# Changing a nanobody's interface with a VOC domain protein

The target was a VOC domain-containing protein from Actinomycetes, and the sequence used may be just one domain of it.

Target sequence: MACRISELVVDCADPELLAAFWSEVLGYRELGREDDGSIEIGPPGAGPGGPQPTLVLSPSSDPRAGKLRLHIDVSATDRDQDAELERLLALGARPVDVGQSGAESWHVLADPEGNEFCLLRARVRPL

Starting nanobody (VHH): QVQLVESGGGLVQAGASLRLSCAASGSISYSGRADMGWYRQAPGKQRELVAAIALLYGDTNYADSVKGRFTISRDRAKNMVYLQMNSLKPEDTAVYYCNFKWLSYDGIESSWGQGTQVTVSS

Predicted starting complex, target first:
Amino acid sequence: MACRISELVVDCADPELLAAFWSEVLGYRELGREDDGSIEIGPPGAGPGGPQPTLVLSPSSDPRAGKLRLHIDVSATDRDQDAELERLLALGARPVDVGQSGAESWHVLADPEGNEFCLLRARVRPL
Amino acid sequence: QVQLVESGGGLVQAGASLRLSCAASGSISYSGRADMGWYRQAPGKQRELVAAIALLYGDTNYADSVKGRFTISRDRAKNMVYLQMNSLKPEDTAVYYCNFKWLSYDGIESSWGQGTQVTVSS
């Protein structure tokens, strides 16, 4: 028996910006909004407890103090890593210099608010 | 910490095959942010990537100079990484190093083996 992850909450300065970015990265759509400005995005056609967690972009005026303690890894589903990297950069992702040589199987990227995530080399099946 | 021990190097004639082994010990993560691989360094040259394997999905990457001749593989149960080197050329002569590389909170961390000599005579 186990729990399932229902949602991930990301505190951010600009929920509109991050919701748009992560929706394009993940193939998610807007599921709803709250009066506080929070935006929830999730897989199309999925109800509560679907195959992947939803993402909630929650407004916060507090600046991020350092790197996030959670790190999302994403894998392309329909193209190789180089092509997916180009797509993510065009969406507003930025490379992060962590001392990589270029031989690594992952790319370290940041979303438009500087939250770090990785693009892995292996392609995985779509949901 | 990860410790790496290479074996399998030697002196062979051009066209021969060798198989290098890398035994890893310590805390190894089979995450999407961890790679093992082989680098080589010939005298007077910079150390260069030969082949790498990502530990989570097992996807591989090869230097152009060895594609079709070398194959990297792993045995997760034994914490071993192998480099099968076929159709060896004198240009493959180098010290071959096993490498474990992973992304931690503080950045990229790397462990290196002591190296094993491969010499290919004409």
């Amino acid at each position: 028996m186990a729990c399932r992850i229902s949602e991930l909450v990301v505190d951010c300065a600009d929920p509109e910006l991050l919701a748009a970015f992560w929706s394009e990265v993940l193939g998610y759509r807007e599921l709803g909004r709250e009066d506080d400005g929070s935006i929830e995005i999730g897989p199309p056609g999925a109800g509560p407890g679907g195959p992947q967690p939803t993402l909630v972009l929650s407004p916060s005026s507090d600046p991020r103090a350092g790197k996030l303690r959670l790190h999302i890894d994403v894998s392309a589903t329909d193209r190789d890593q180089d092509a997916e990297l180009e797509r993510l950069l065009a969406l507003g992702a930025r490379p992060v210099d962590v001392g990589q040589s270029g031989a690594e199987s992952w790319h370290v990227l940041a979303d438009p608010e500087g939250n770090e995530f990785c693009l892995l080399r292996a392609r995985v099946r779509p949901l | 910490q990860v410790q790496l021990v290479e074996s399998g190097g030697g002196l062979v004639q051009a066209g021969a095959s060798l198989r290098l082994s890398c035994a890893a010990s310590g805390s190894i993560s089979y995450s999407g942010r961890a790679d093992m691989g082989w680098y080589r360094q010939a005298p007077g040259k910079q150390r260069e990537l030969v082949a790498a394997i990502a530990l989570l999905y097992g996807d591989t990457n090869y230097a152009d100079s060895v594609k079709g001749r070398f194959t990297i593989s792993r045995d997760r149960a034994k914490n071993m990484v192998y480099l099968q080197m076929n159709s060896l050329k004198p240009e493959d002569t180098a010290v071959y190093y096993c490498n474990f590389k992973w992304l931690s909170y503080d950045g990229i961390e790397s462990s290196w083996g002591q190296g094993t000599q491969v010499t290919v005579s004409s």

Residues are numbered sequentially along each chain, with no antibody scheme. Every structure, and every verdict on whether binding rose, fell or held steady, was computed rather than measured.

## The site

The target offered a hydrophobic patch around Trp106, Val108 and Cys118, all on strands. The surrounding loops carried charged residues, including Lys67, Asp73, Glu104 and Arg121.

The starting nanobody used all three binding loops. CDR1 met the target's Asp73, Ser105, Trp106 and Cys118, CDR2 lay against Arg121, Ala122 and Val124, and CDR3 reached Lys67 and the stretch from Val98 to Val108. Each mutant was made from, and compared with, the best design so far, called the baseline.

## L103W/I108F

Two aliphatic CDR3 residues became aromatic. Leu103 had rested on the target's Val98, Trp106 and Val108, and Ile108 on its Val98, Gln100, Glu104 and Trp106.

The mutant came out about level in the prediction, so the baseline stayed. Trp103 additionally reached the target's His71 and Cys118, while Phe108 traded Val98 for Gly99. The binder's Arg33 gained a salt bridge to target Asp73, but its Lys101 lost one to Glu104. Covering more surface brought no evident net benefit.

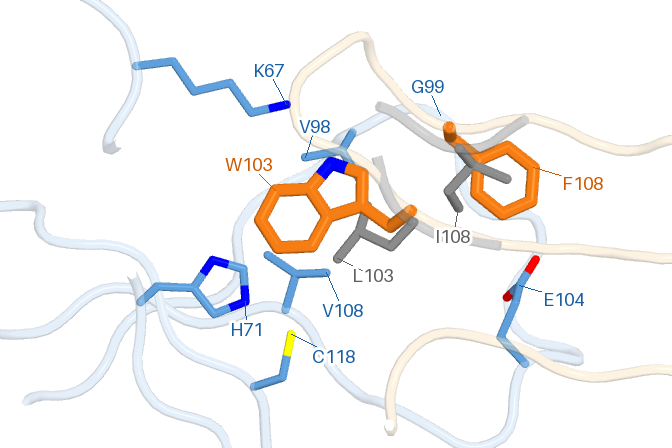
L103W/I108F near target His71, Val98, Val108 and Cys118, with old side chains in gray, new ones in orange and target residues in blue. In every panel, a dashed line is a polar contact in that particular model; the text follows the consensus of the predictions, so the two can differ.

## S31V/Y57F

Ser31 in CDR1 had made no lasting contact with the target. Tyr57 in CDR2, which here lost its hydroxyl, had leaned on the target's Ala122 and Val124.

This mutant was predicted to bind better, and both changes entered the baseline. Phe57 kept the same partners, Val31 still had none, and the binder's Ile108 gained a backbone-to-backbone hydrogen bond with target Val98. A plain phenyl ring may suit two nonpolar neighbours better than a phenol does, although neither change was tested alone.

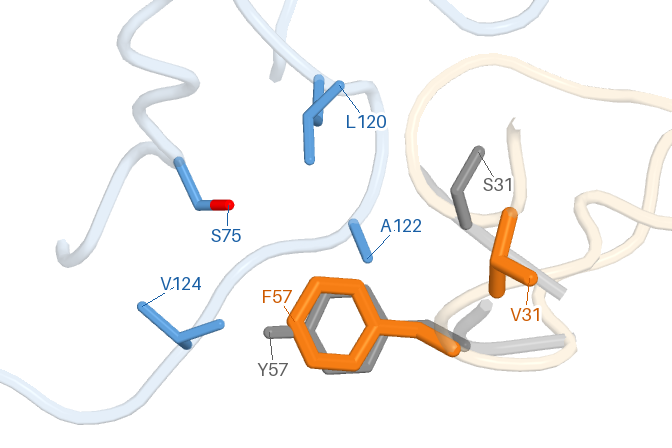
S31V/Y57F, shown with the target's Ser75, Leu120, Ala122 and Val124.

## L55A/W102P

Leu55 in CDR2 had no regular partner on the target, and Trp102 in CDR3 only grazed the target's Trp106.

The pair came out far behind in the prediction, and the nanobody could not be placed reliably. Lost contacts hardly explain that. Proline restricts the backbone and removes an amide hydrogen, and both changes removed bulk, so the loops may have lost their shape.

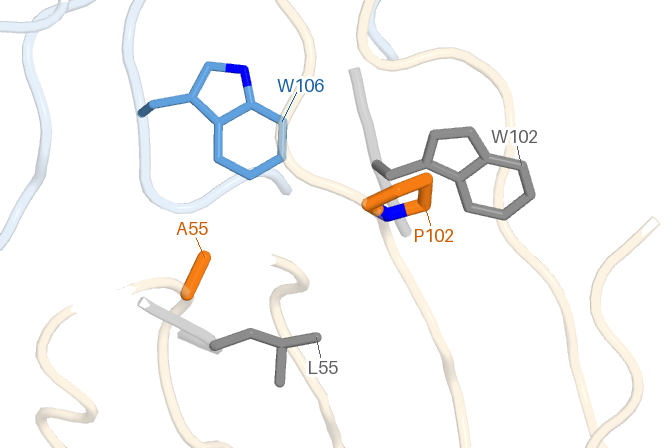
L55A/W102P and the target's Trp106.

## A34Y/I108W

Both changes added large rings. Ala34 in CDR1 had brushed the target's Trp106, while Ile108 in CDR3 held its backbone bond to target Val98 and lay against Val98, Gln100 and Trp106.

Predicted binding was far worse, with no trustworthy bound arrangement to inspect. Crowding near the target's Trp106 is a plausible cause. Phenylalanine had been tolerated at binder position 108, but tryptophan is larger still, so either new ring could have been responsible.

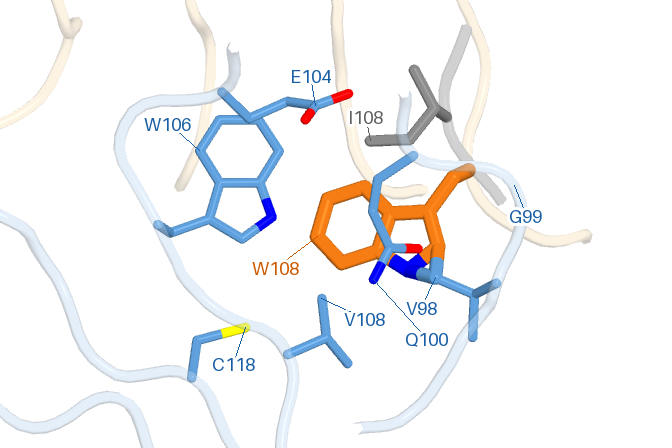
I108W among target residues including Val98, Gln100, Glu104 and Trp106.

## F57Y/D59E

In CDR2, Phe57 regained its hydroxyl and Asp59 grew by one methylene. Phe57 had touched the target's Ala122 and Val124, and Asp59 had formed a salt bridge with target Arg121 while resting on Ala122.

The mutant fell behind the baseline in the prediction. Tyr57 kept the same neighbours, and Glu59 touched the target's Arg121 and Ala122 without the salt bridge. The longer acid probably placed its charge less well, though the hydroxyl may also have cost something.

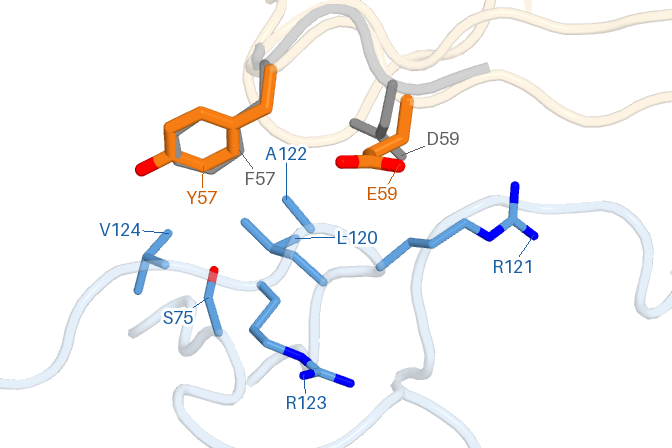
F57Y/D59E beside the target's Arg121, Ala122 and Val124.

## D59E/T60I

The same acid swap was paired with a change next door in CDR2. Asp59 had been salt-bridged to the target's Arg121, which Thr60 only skimmed.

This version was also predicted to bind worse. Glu59 again lay against target Arg121 and Ala122 with no salt bridge, and the binder's Asn61 picked up a contact with Arg121. Two setbacks sharing D59E suggested that the acid's length mattered, since its charge was unchanged.

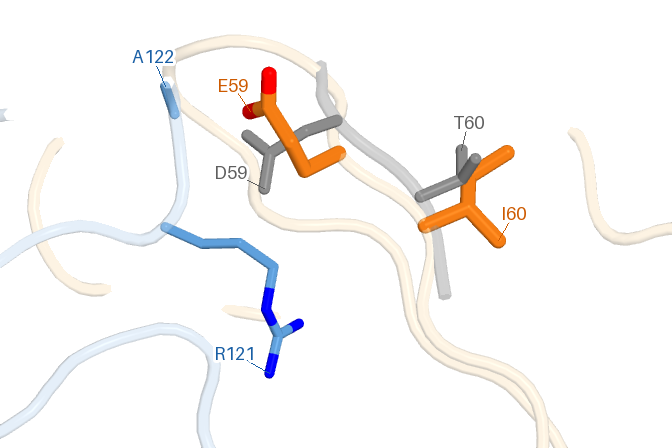
D59E/T60I with the target's Arg121 and Ala122.

## L56S/K101V

Leu56 in CDR2 had made only glancing contact with the target's Leu120. Lys101 in CDR3 had lain along the target's Glu104 and formed a salt bridge with it.

Predicted binding was essentially unchanged, and the baseline was kept. Ser56 had no steady partner, and Val101 merely brushed target Glu104 and Trp106. The lysine's salt bridge therefore looked dispensable, perhaps because pairing charges near water often barely repays the cost of desolvating them.

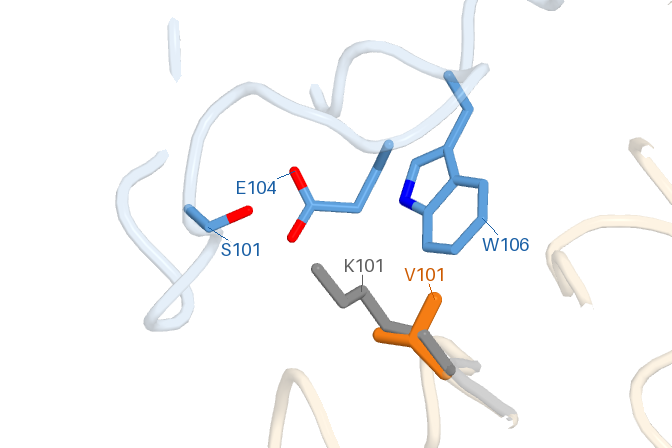
K101V near the target's Ser101, Glu104 and Trp106.

## F57Q/I108Q

Glutamine replaced two hydrophobic binder residues. Phe57 had covered the target's Ala122 and Val124, and Ile108 its Val98, Gln100 and Trp106.

The prediction put this mutant behind. Gln57 touched only target Ala122. Gln108 kept the backbone bond to target Val98, lay against Gly99, Gln100 and Glu104, and hydrogen-bonded to Glu104. Meanwhile, the binder's Lys101 lost its salt bridge and its Leu103 lost touch with target Val98. Giving up the ring's contact with Val124 may have hurt, but that cannot be separated from the CDR3 rearrangement.

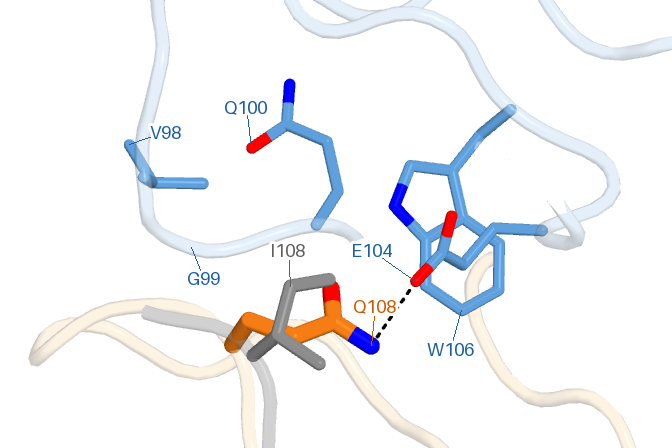
I108Q with the target's Val98, Gly99, Gln100, Glu104 and Trp106.

## T60S/L103N

Thr60 in CDR2 had scarcely reached the target's Arg121, whereas Leu103 in CDR3 sat on its Val98, Trp106 and Val108.

The mutant was predicted to bind about as well as the baseline and was not carried forward. Ser60 still skimmed target Arg121, and Asn103 retained only Trp106. With both tryptophan and asparagine tolerated, the extent of hydrophobic contact at binder position 103 seemed to matter little.

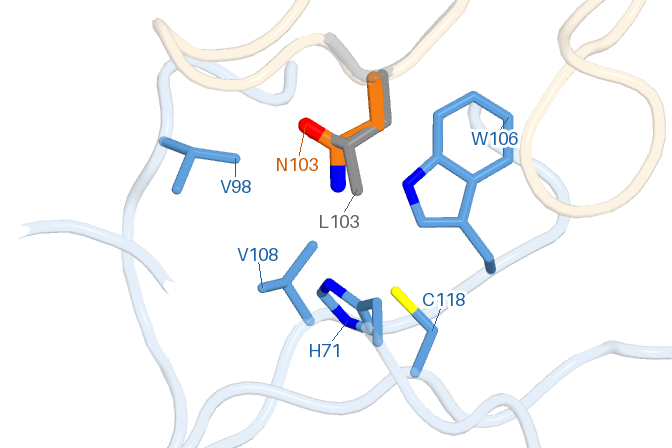
L103N near target residues including Val98, Trp106 and Val108.

## R33F/K101H

Two positively charged binder residues gave way to rings. Arg33 in CDR1 had hydrogen-bonded to the target's His71 and stretched across His71, Asp73, Trp106 and Cys118. Lys101 had paired with target Glu104.

The result was predicted to bind worse. Phe33 kept the target's His71, Asp73 and Cys118 but lost Trp106 and the hydrogen bond. His101 touched target Glu104 and Trp106 without a salt bridge. Since Lys101 had been replaceable earlier, R33F was the likelier cause, as phenylalanine cannot supply arginine's polar interactions.

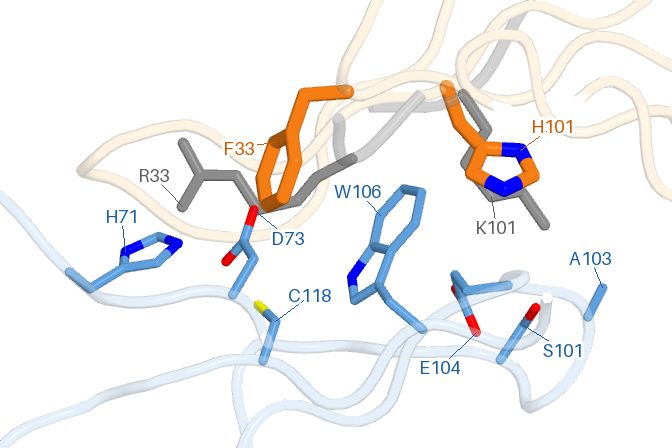
R33F/K101H with the target's His71, Asp73, Glu104, Trp106 and Cys118.

## F57S/D59L

In CDR2, serine replaced the ring that lay on target Ala122 and Val124, and leucine replaced the acid that paired with target Arg121.

The mutant landed far behind in the prediction, and its position on the target was too uncertain to assign contacts. Probably both positions were mismatched, with a small polar group offered to a nonpolar surface and a greasy one to a charge.

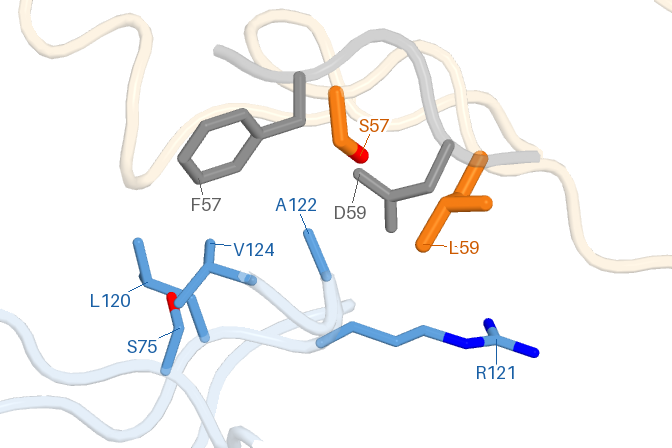
F57S/D59L shown with the target's Arg121, Ala122 and Val124.

## V31F/A54S

Val31 in CDR1 had no persistent target contact, and Ala54 in CDR2 only lightly touched the target's Ser105 and Arg121.

Together the changes were predicted to make binding worse. Phe31 found no partner and Ser54 kept the same faint contacts, so the interface offered no explanation.

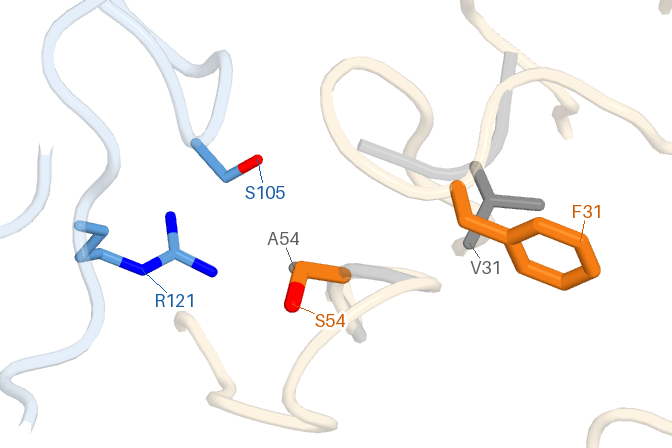
V31F/A54S with the target's Ser105 and Arg121.

## D35A/I108V

Both changes trimmed binder side chains. Asp35 in CDR1 had hydrogen-bonded to the backbone and side chain of target Ser105 while nestling against Ser105 and Trp106. Ile108 had contacted the target's Val98, Gln100 and Trp106.

This mutant was predicted to bind far worse, and no dependable complex emerged. Valine is just one carbon smaller than isoleucine, whereas alanine removes aspartate's whole carboxylate. That made D35A the stronger suspect, though it was not isolated.

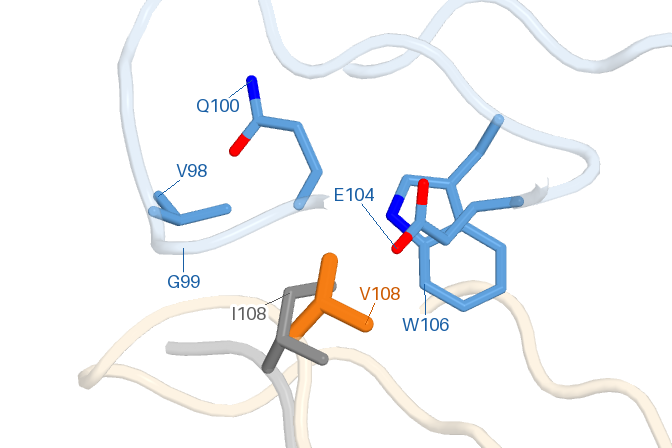
I108V laid onto the earlier design's pose, beside target Val98, Gln100 and Trp106.

## S29E/I108T

Ser29 in CDR1 had no stable contact with the target. Ile108, backbone-bonded to target Val98 and touching Val98, Gln100 and Trp106, became a smaller branched residue with a hydroxyl.

The mutant came out ahead in the prediction and became the baseline. Thr108 kept the backbone bond, added hydrogen bonds to the backbone of target Val98 and Gln100, and sat against Gly99 and Gln100. The binder's Leu103 lost its contact with target Val98. Threonine probably suited this loop by satisfying exposed backbone groups. Glu29 made no steady contact, though its charge may have contributed.

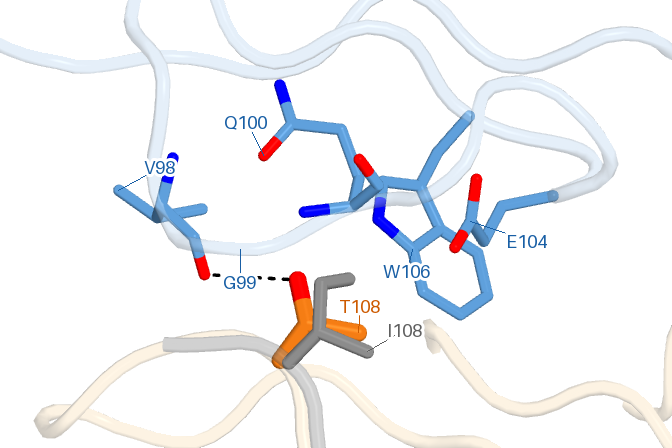
I108T beside the target's Val98, Gly99 and Gln100.

## L56Q/D59V

In CDR2, Leu56 had just grazed the target's Leu120. Asp59 had held target Arg121 through a salt bridge and a backbone hydrogen bond, and also touched Ala122.

The prediction placed this mutant far behind the new baseline. Val59 still touched the target's Arg121 and Ala122 but made neither polar interaction. Gln56 had no steady partner, and the binder's Asn61 came against target Arg121. Because serine had been tolerated at position 56, losing the aspartate was the likelier cause.

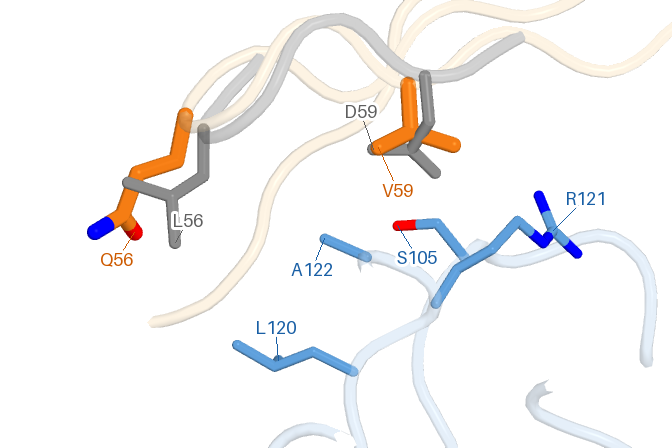
L56Q/D59V with the target's Ser105, Leu120, Arg121 and Ala122.

## D35E/Y105L

Asp35 in CDR1 had hydrogen-bonded to the target's Ser105 and pressed against Trp106. The binder's Tyr105, in CDR3, had lain along target Lys67 and made a backbone hydrogen bond to it.

Binding was predicted to be far worse. Glu35 preserved the hydrogen bonds to target Ser105 and touched Glu104 and Trp106, while Leu105 only brushed the target's Lys67 and Leu68. The loosened hold on Lys67 was the clearest loss, but fitting in a longer acid may also have strained CDR1.

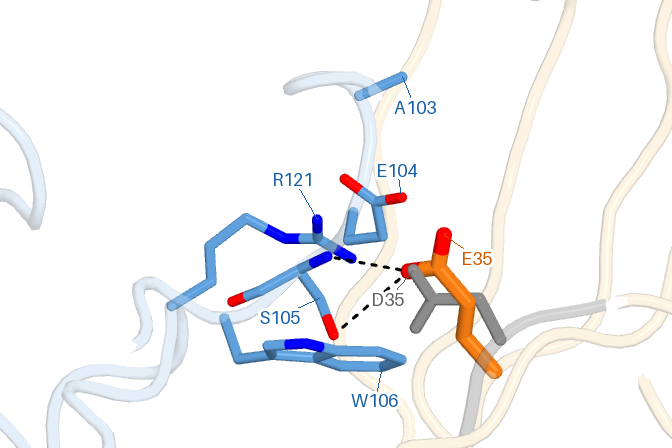
D35E near the target's Glu104, Ser105 and Trp106.

## The final design: S29E/S31V/Y57F/I108T

The best design was predicted to bind far better than the starting nanobody, with moderate confidence in its modelled interface.

Final sequence: QVQLVESGGGLVQAGASLRLSCAASGSIEYVGRADMGWYRQAPGKQRELVAAIALLFGDTNYADSVKGRFTISRDRAKNMVYLQMNSLKPEDTAVYYCNFKWLSYDGTESSWGQGTQVTVSS

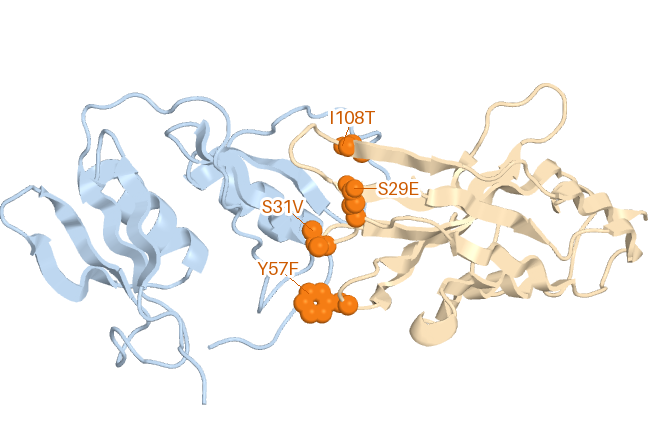
The whole final complex, with the target in pale blue, the binder in pale orange and the side chains that differ from the start as orange spheres.

## What this target wants from a binder

The predictions most consistently favored aspartate at binder position 59, facing the target's Arg121. Every mutant with glutamate, leucine or valine there fell behind. They also favored phenylalanine at 57 against target Ala122 and Val124, and a small hydrogen-bonding threonine at 108 against the backbone of target Val98 and Gln100.

Three other binder residues looked worth keeping: Arg33, with its long, positive side chain by target His71 and Asp73; Asp35, a short acid bonded to target Ser105; and Tyr105, an aromatic along target Lys67. Binder positions 101 and 103 were more forgiving despite their contacts.

The predictions argued against pairing large rings at binder positions 34 and 108, and against combining proline at 102 with a trimmed Leu55. Because changes always came in pairs, these preferences remain inferences. Overall, the predictions favored polar groups of the right reach over added hydrophobic bulk.